# Editing a minibinder against a DUF1059 protein

The target is a DUF1059 domain-containing protein from a Solirubrobacterales bacterium.

Target sequence: MATTVFDCAKVPEEKNCSVKIVGERRDVLKAAHDHLVSTHGLQAGSELKKKVTQAVDEHQSQKYGLWYN

Starting binder sequence: NRTLIIIFRTEHFVIVIEANRRNRRLAIALIRFLFRRLRRRRRRRRRRSRRRIRRIIREYARRAGLPDVRIVIVPRRLPQ

In silico complex, binder last:
């Protein structure tokens, strides 16, 4: 039951968006994609899904990096 | 059941929406609606903003049928 975070500001096109979505990975990926299409008008599809996945994975890496200080 | 928390930060408030798989799309639509309504932040200054946001959310939820969506609005201290 891992908690996944999507940070909309991690999407290069949307650095000014403060939306975060938290929950189970599969649900977060779906919600984030829908958010980007609905709110920001980005093109739905596999390229956007890749950007969502990258943003989620980048956020997790950053979080874990702070663990070993 | 309670699978998503959506956090939307504005200049003066943090809006937290708790949604599930059944109402996920409606929660995303609410975010779009708030994003559009609150982009005119230059007009939003005082207490009226929080009360207005709650009224807007209640009206949207009533019309859209957003059962199980819990919405919390928290004041935010600027600047850091």

Every structure and outcome here is a computed prediction, with no experiment to confirm it.

Step 1. The binder takes I to W at position 6 and I to L at position 28. I6, on its first strand, rests against target I21, while I28, on its first helix, meets target A31, D34 and H35. The variant is predicted to perform far worse than the starting design, which remains the incumbent, or best so far. No reliable pose emerges. Bulky tryptophan may crowd the interface, but either edit could be responsible.

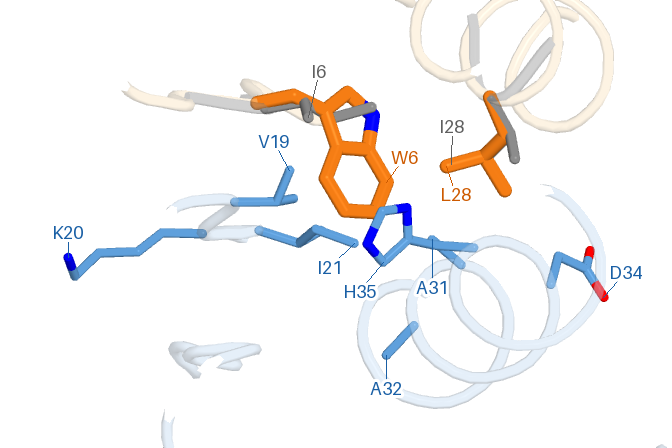
I to W at position 6 and I to L at position 28, overlaid on the earlier pose near target I21, A31, D34 and H35, with old side chains gray, new ones orange and target residues blue. Throughout, dashed lines are the polar contacts of just the one model drawn; the description keeps to bonds found in a majority of the models.

Step 2. R to F at position 36 changes a first-helix residue with no steady target contact. Predicted affinity is higher than the incumbent's, and the edit is kept. F36 grazes target T39, whose methyl group may suit a nonpolar ring better than a flexible, charged arginine.

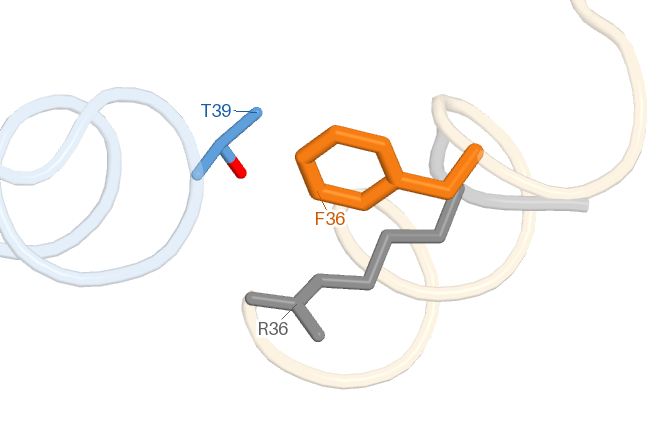
R to F at position 36, beside target T39.

Step 3. I to T at position 28 alters the side chain lying against target A31, D34 and H35. The modelled hold is far looser, and the edit is dropped. T28 still meets target D34 and H35 but loses A31. Threonine is smaller and more polar, so this patch probably needs isoleucine's fuller hydrophobic shape.

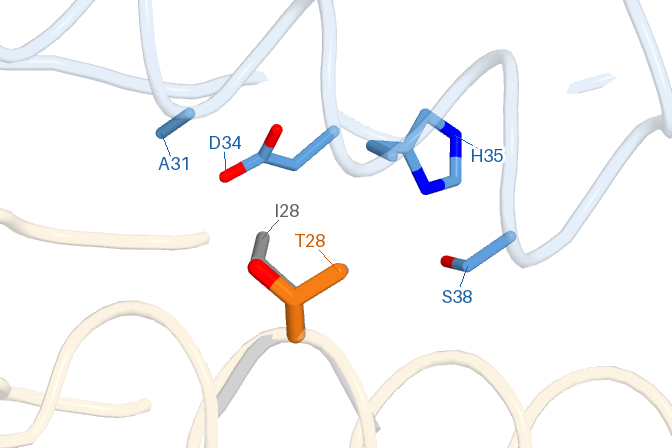
I to T at position 28, with target A31, D34, H35 and S38.

Step 4. The edits are R to K at position 21, R to L at position 25 and I to L at position 31. Loop residue R21 forms salt bridges with target E24 and D27. On the helix, R25 brushes target D34, and I31 brushes target V19, H35 and T39. The variant performs worse than the incumbent in the prediction and is discarded. L31 settles against target V19 and H35, and L25 stays peripheral. K21 loses both salt bridges, which may be the cost, although binder R2 picks them up.

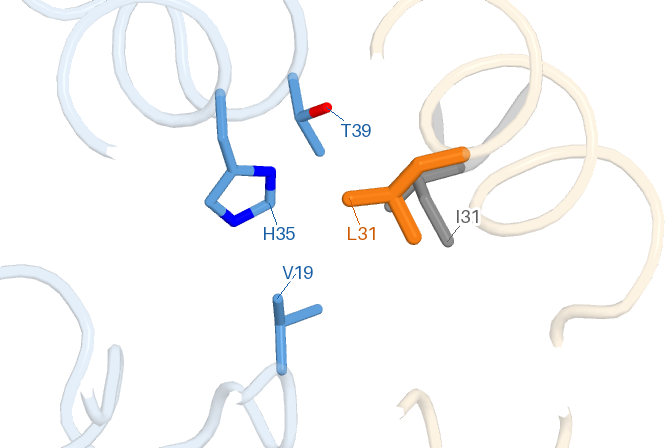
I to L at position 31, with target V19, H35 and T39.

Step 5. T to P at position 3 accompanies I to A at position 31. Strand residue T3 skims target V22 and G23, while I31 lightly touches target V19, H35 and T39. Computed affinity is similar, so the incumbent stays. P3 keeps those faint contacts and binder A31 has no steady ones. Binder F35 gains target C17 and V19, and binder F36 gains firmer contact with target T39, perhaps compensating.

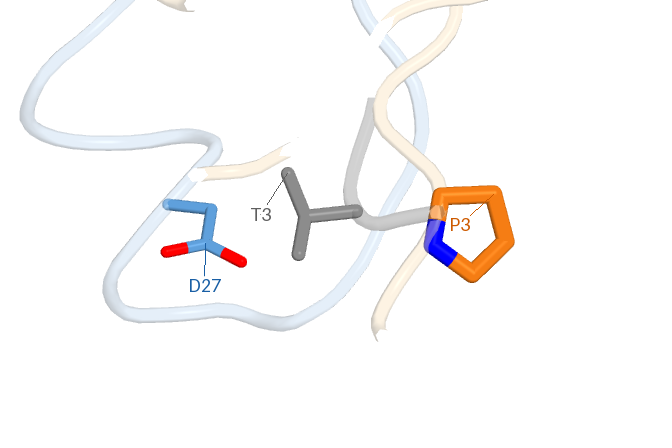
T to P at position 3, with target D27.

Step 6. This step makes L to M at position 4, I to L at position 5 and R to L at position 25. L4 nestles against target I21, D27 and V28, I5 pairs its backbone with target V22, and R25 grazes target D34. The predicted hold is neither tighter nor looser, and nothing is kept. M4 meets target D27 and A31, L5 preserves the backbone hydrogen bond, and L25 leans on target D34. The strand seems to tolerate these conservative hydrophobic swaps.

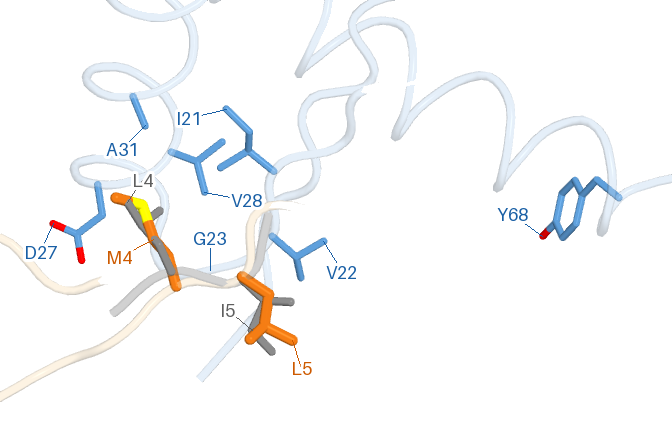
L to M at position 4 and I to L at position 5, near target I21, V22, D27, V28 and A31.

Step 7. The binder takes T to P at position 3, V to I at position 16 and V to M at position 72. T3 skims target V22 and G23, while the valines, on the second and third strands, have no steady target contact. The variant is predicted to outperform the incumbent, and all three edits carry forward. Their contacts are unchanged, though binder F36 now rests on target T39. Subtle repacking of the binder is possible, but the contacts do not clearly explain the gain.

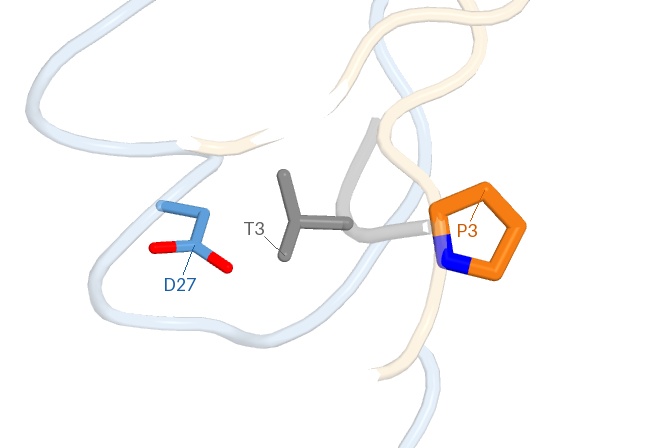
T to P at position 3, shown with target D27.

Step 8. The edits are L to E at position 4, R to E at position 21 and F to I at position 35. L4 touches target I21, D27, V28 and A31, R21 pairs with target E24 and D27, and helix residue F35 lies against target T39 and H40. Predicted affinity is far lower, and the incumbent stands. The variant cannot be placed with confidence. Its new glutamates plausibly repel target E24 and D27, though no edit is isolated.

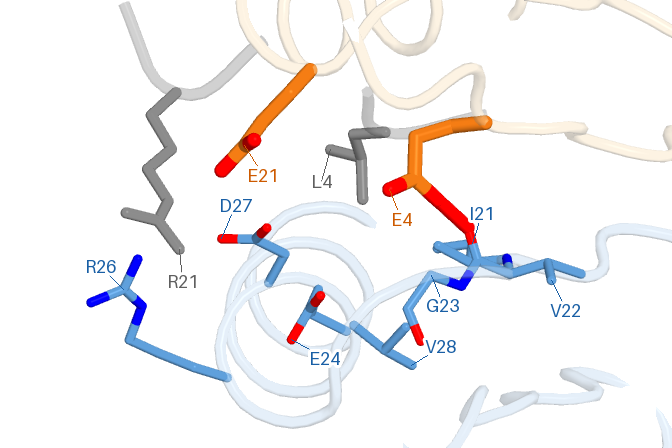
L to E at position 4 and R to E at position 21, near target I21, E24, D27 and V28.

Step 9. I to T at position 31 comes with F to H at position 36. I31 brushes target V19 and H35, and F36 rests on target T39. The computed hold is looser, so both are dropped. T31 keeps the light contacts, while H36 hydrogen-bonds to the backbone of target T39. Lost hydrophobic surface at either position may outweigh that bond.

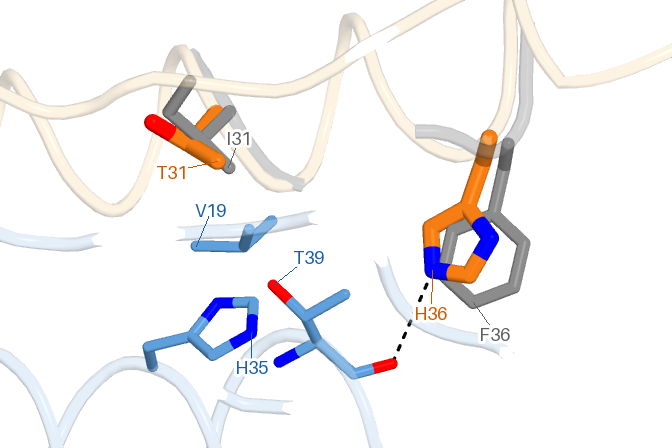
I to T at position 31 and F to H at position 36, with target V19, H35 and T39.

Step 10. F to E at position 36 replaces the ring lying on target T39. The variant is predicted to perform worse than the incumbent and is set aside. E36 finds no steady contact, suggesting that the ring's packing is useful.

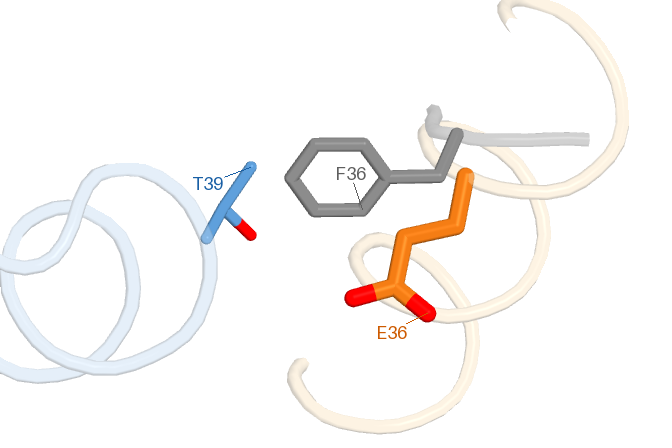
F to E at position 36, beside target T39.

Step 11. This step makes I to H at position 7, R to K at position 24 and I to D at position 28. I7 pairs its backbone with target K20. R24 lies along target K30 and A31 and forms a salt bridge with D34, while I28 covers target A31, D34 and H35. Expected affinity is far lower, and the edits are dropped. There is no dependable pose. Aspartate is the likeliest cause, since it replaces hydrophobic packing with a negative charge beside target D34.

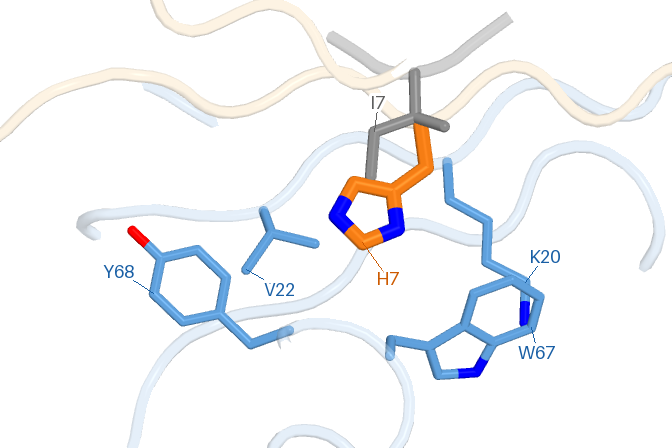
I to H at position 7, with target K20, V22, W67 and Y68.

Step 12. Two loop residues change: R to A at position 21 and R to I at position 48. R21 bridges to target E24 and D27 but sits near the target's positive R26, and R48 has no steady contact. The modelled hold is tighter, making this the incumbent. A21 only grazes target D27, and I48 stays off the interface. Binder R2 gains a salt bridge to target E24 and contact with target R26, inheriting the like-charge neighbor. R2 may make R21 dispensable, but either edit could supply the gain.

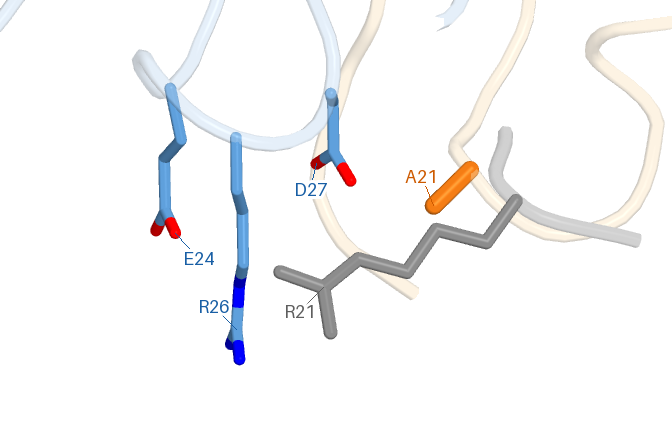
R to A at position 21, with target E24, R26 and D27.

Step 13. I to R at position 5 changes a residue whose backbone hydrogen-bonds to target V22. In the prediction, the variant performs on par with the incumbent, which stays. R5 keeps the bond, so the backbone probably matters more here than the side chain.

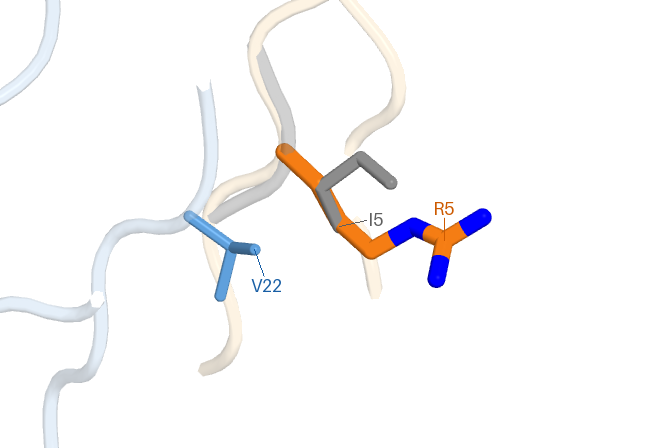
I to R at position 5, beside target V22.

Step 14. The edits are R to Y at position 2, R to M at position 9 and I to E at position 28. R2 pairs with target E24 and D27 and touches R26, R9 makes a backbone hydrogen bond with target S18, and I28 meets target A31, D34 and H35. Computed affinity is far lower, and nothing carries forward. No trustworthy pose results. Another acid near target D34 is a likely problem, possibly compounded by losing R2's salt bridges.

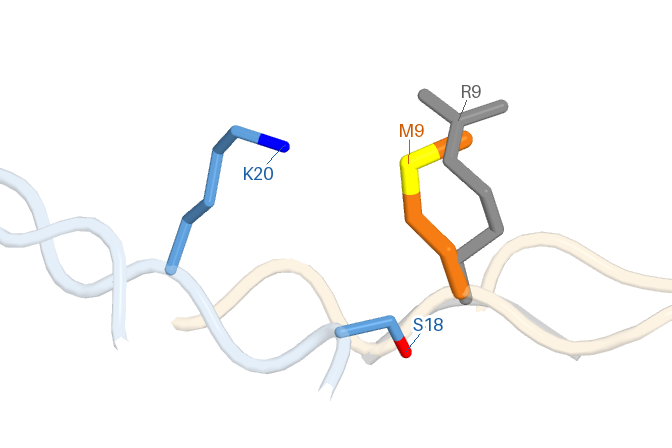
R to M at position 9, overlaid on the earlier pose near target S18 and K20.

Step 15. F to I at position 8 joins F to L at position 35. F8 sits on target V19, and F35 on target T39 and H40. The predicted hold is about the same, so the incumbent remains. I8 only skims target S18 and V19, and L35 skims target V19, H35 and T39. Neither ring appears essential, though the thinner contacts do not explain the even result.

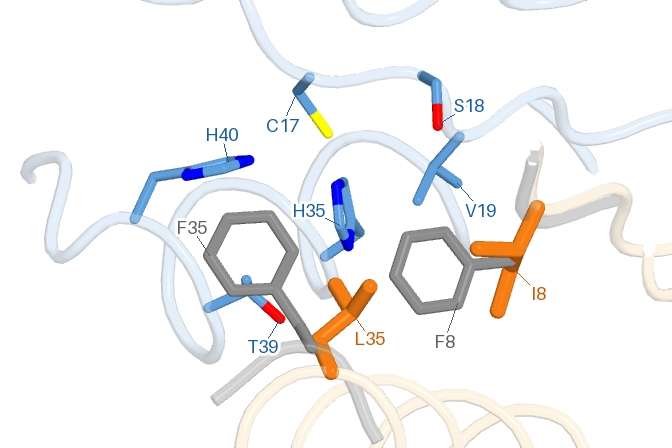
F to I at position 8 and F to L at position 35, near target S18, V19, H35, T39 and H40.

Step 16. The helix takes R to I at position 24, F to Y at position 35 and F to R at position 36. R24 touches target K30 and A31 and pairs with D34. Both rings meet target T39, with F35 also reaching target H40. The variant is predicted to match the incumbent and is not adopted. I24 retains only target A31, Y35 adds target C17, and R36 has no steady contact. Tyrosine's wider reach may offset the losses.

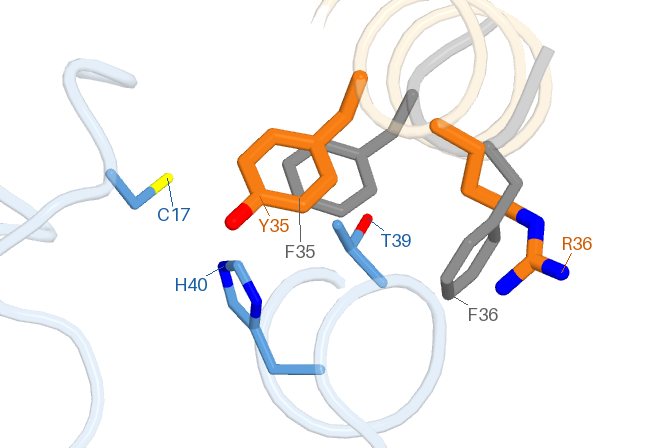
F to Y at position 35 and F to R at position 36, with target C17, T39 and H40.

Step 17. This step makes R to Y at position 9, F to H at position 36 and I to V at position 71. R9 bonds to target S18 near the target's positive K20, F36 rests on target T39, and third-strand I71 has no steady contact. Expected affinity is similar, and the incumbent stays. Y9 keeps the backbone bond and lies against target S18 and K20, H36 bonds to target T39's backbone, and V71 remains uninvolved. Relief of charge repulsion at position 9 could balance a cost at 36.

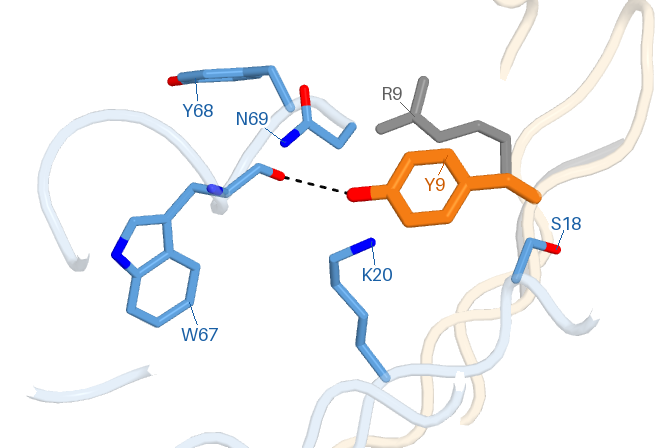
R to Y at position 9, with target S18, K20, W67, Y68 and N69.

Step 18. L to D at position 4 accompanies I to V at position 5. L4 sits among target I21, D27, V28 and A31, and I5 pairs with target V22's backbone. The modelled hold is far looser, and both edits are dropped. The pose is too uncertain to read. Since position 5 tolerates leucine and arginine, the likely cause is aspartate in a largely nonpolar site beside target D27.

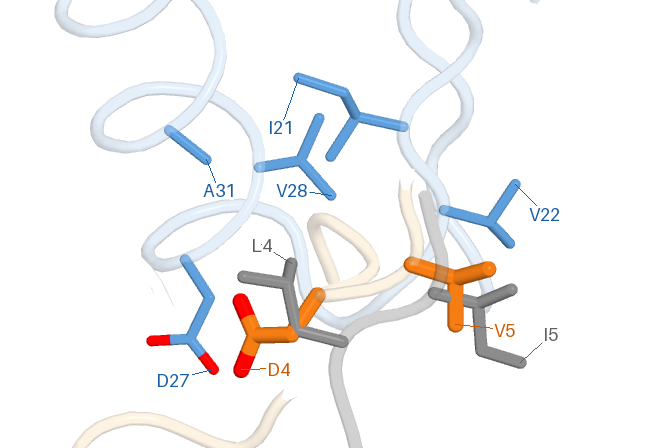
L to D at position 4 and I to V at position 5, overlaid on the earlier pose near target I21, V22, D27, V28 and A31.

Step 19. The edits are P to R at position 3 and I to Y at position 28. P3 brushes target V22, G23 and E24, and I28 covers target A31, D34 and H35. The variant is predicted to perform far worse than the incumbent and is discarded. R3 stays peripheral, Y28 retains only target D34, and binder L4 loses target A31. Tyrosine may be too large to fit against the target helix, although the position 3 edit could contribute.

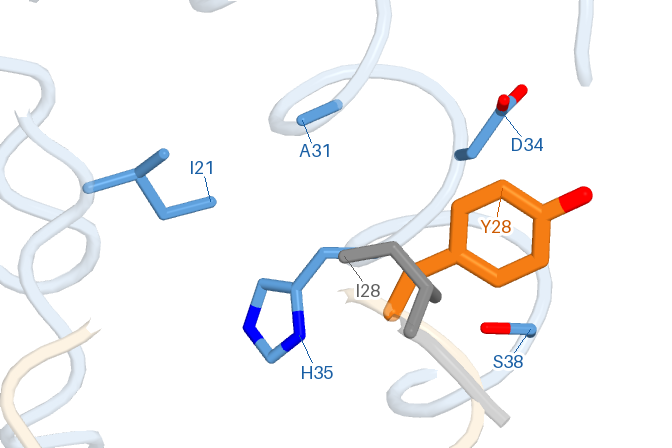
I to Y at position 28, with target I21, A31, D34, H35 and S38.

The best design is the incumbent from step 12, with a confidently modelled interface and far better predicted binding than the start. It carries T to P at position 3, V to I at 16, R to A at 21, R to F at 36, R to I at 48 and V to M at 72.

Final binder sequence: NRPLIIIFRTEHFVIIIEANARNRRLAIALIRFLFFRLRRRRRRRRRISRRRIRRIIREYARRAGLPDVRIMIVPRRLPQ

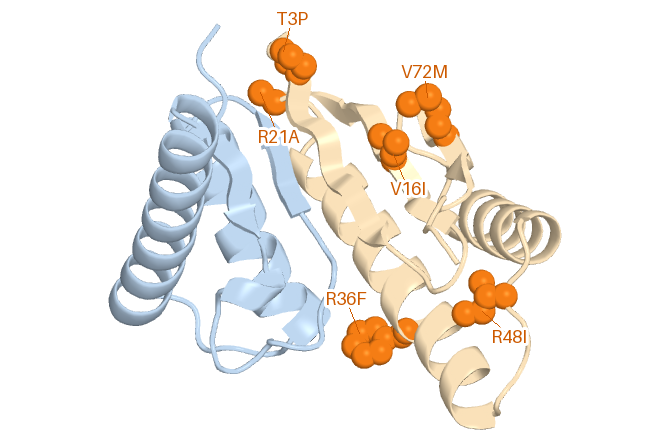
The final complex, with the target pale blue, the binder pale orange and side chains that differ from the start as orange spheres.

The predictions favor a binder that lays a strand along the target, hydrogen-bonding through positions 5, 7 and 9 to target V22, K20 and S18. That strand presents leucine or methionine at position 4 and hydrophobic side chains at 6 and 8, the latter two facing target I21 and V19. On the binder's helix, they favor isoleucine at 28 against target A31, D34 and H35, and phenylalanine at 36 against target T39. Position 35 accepts leucine or tyrosine in the combinations tried. Binder arginines at 2 and 24 complement the target's acids, though the salt bridge at 24 appears replaceable.

The predictions argue against acidic residues at binder positions 4, 28 and 36, and against polar or oversized replacements at 28. Of these, only threonine at 28 and glutamate at 36 are tested alone, so the rest are inferences from combined edits.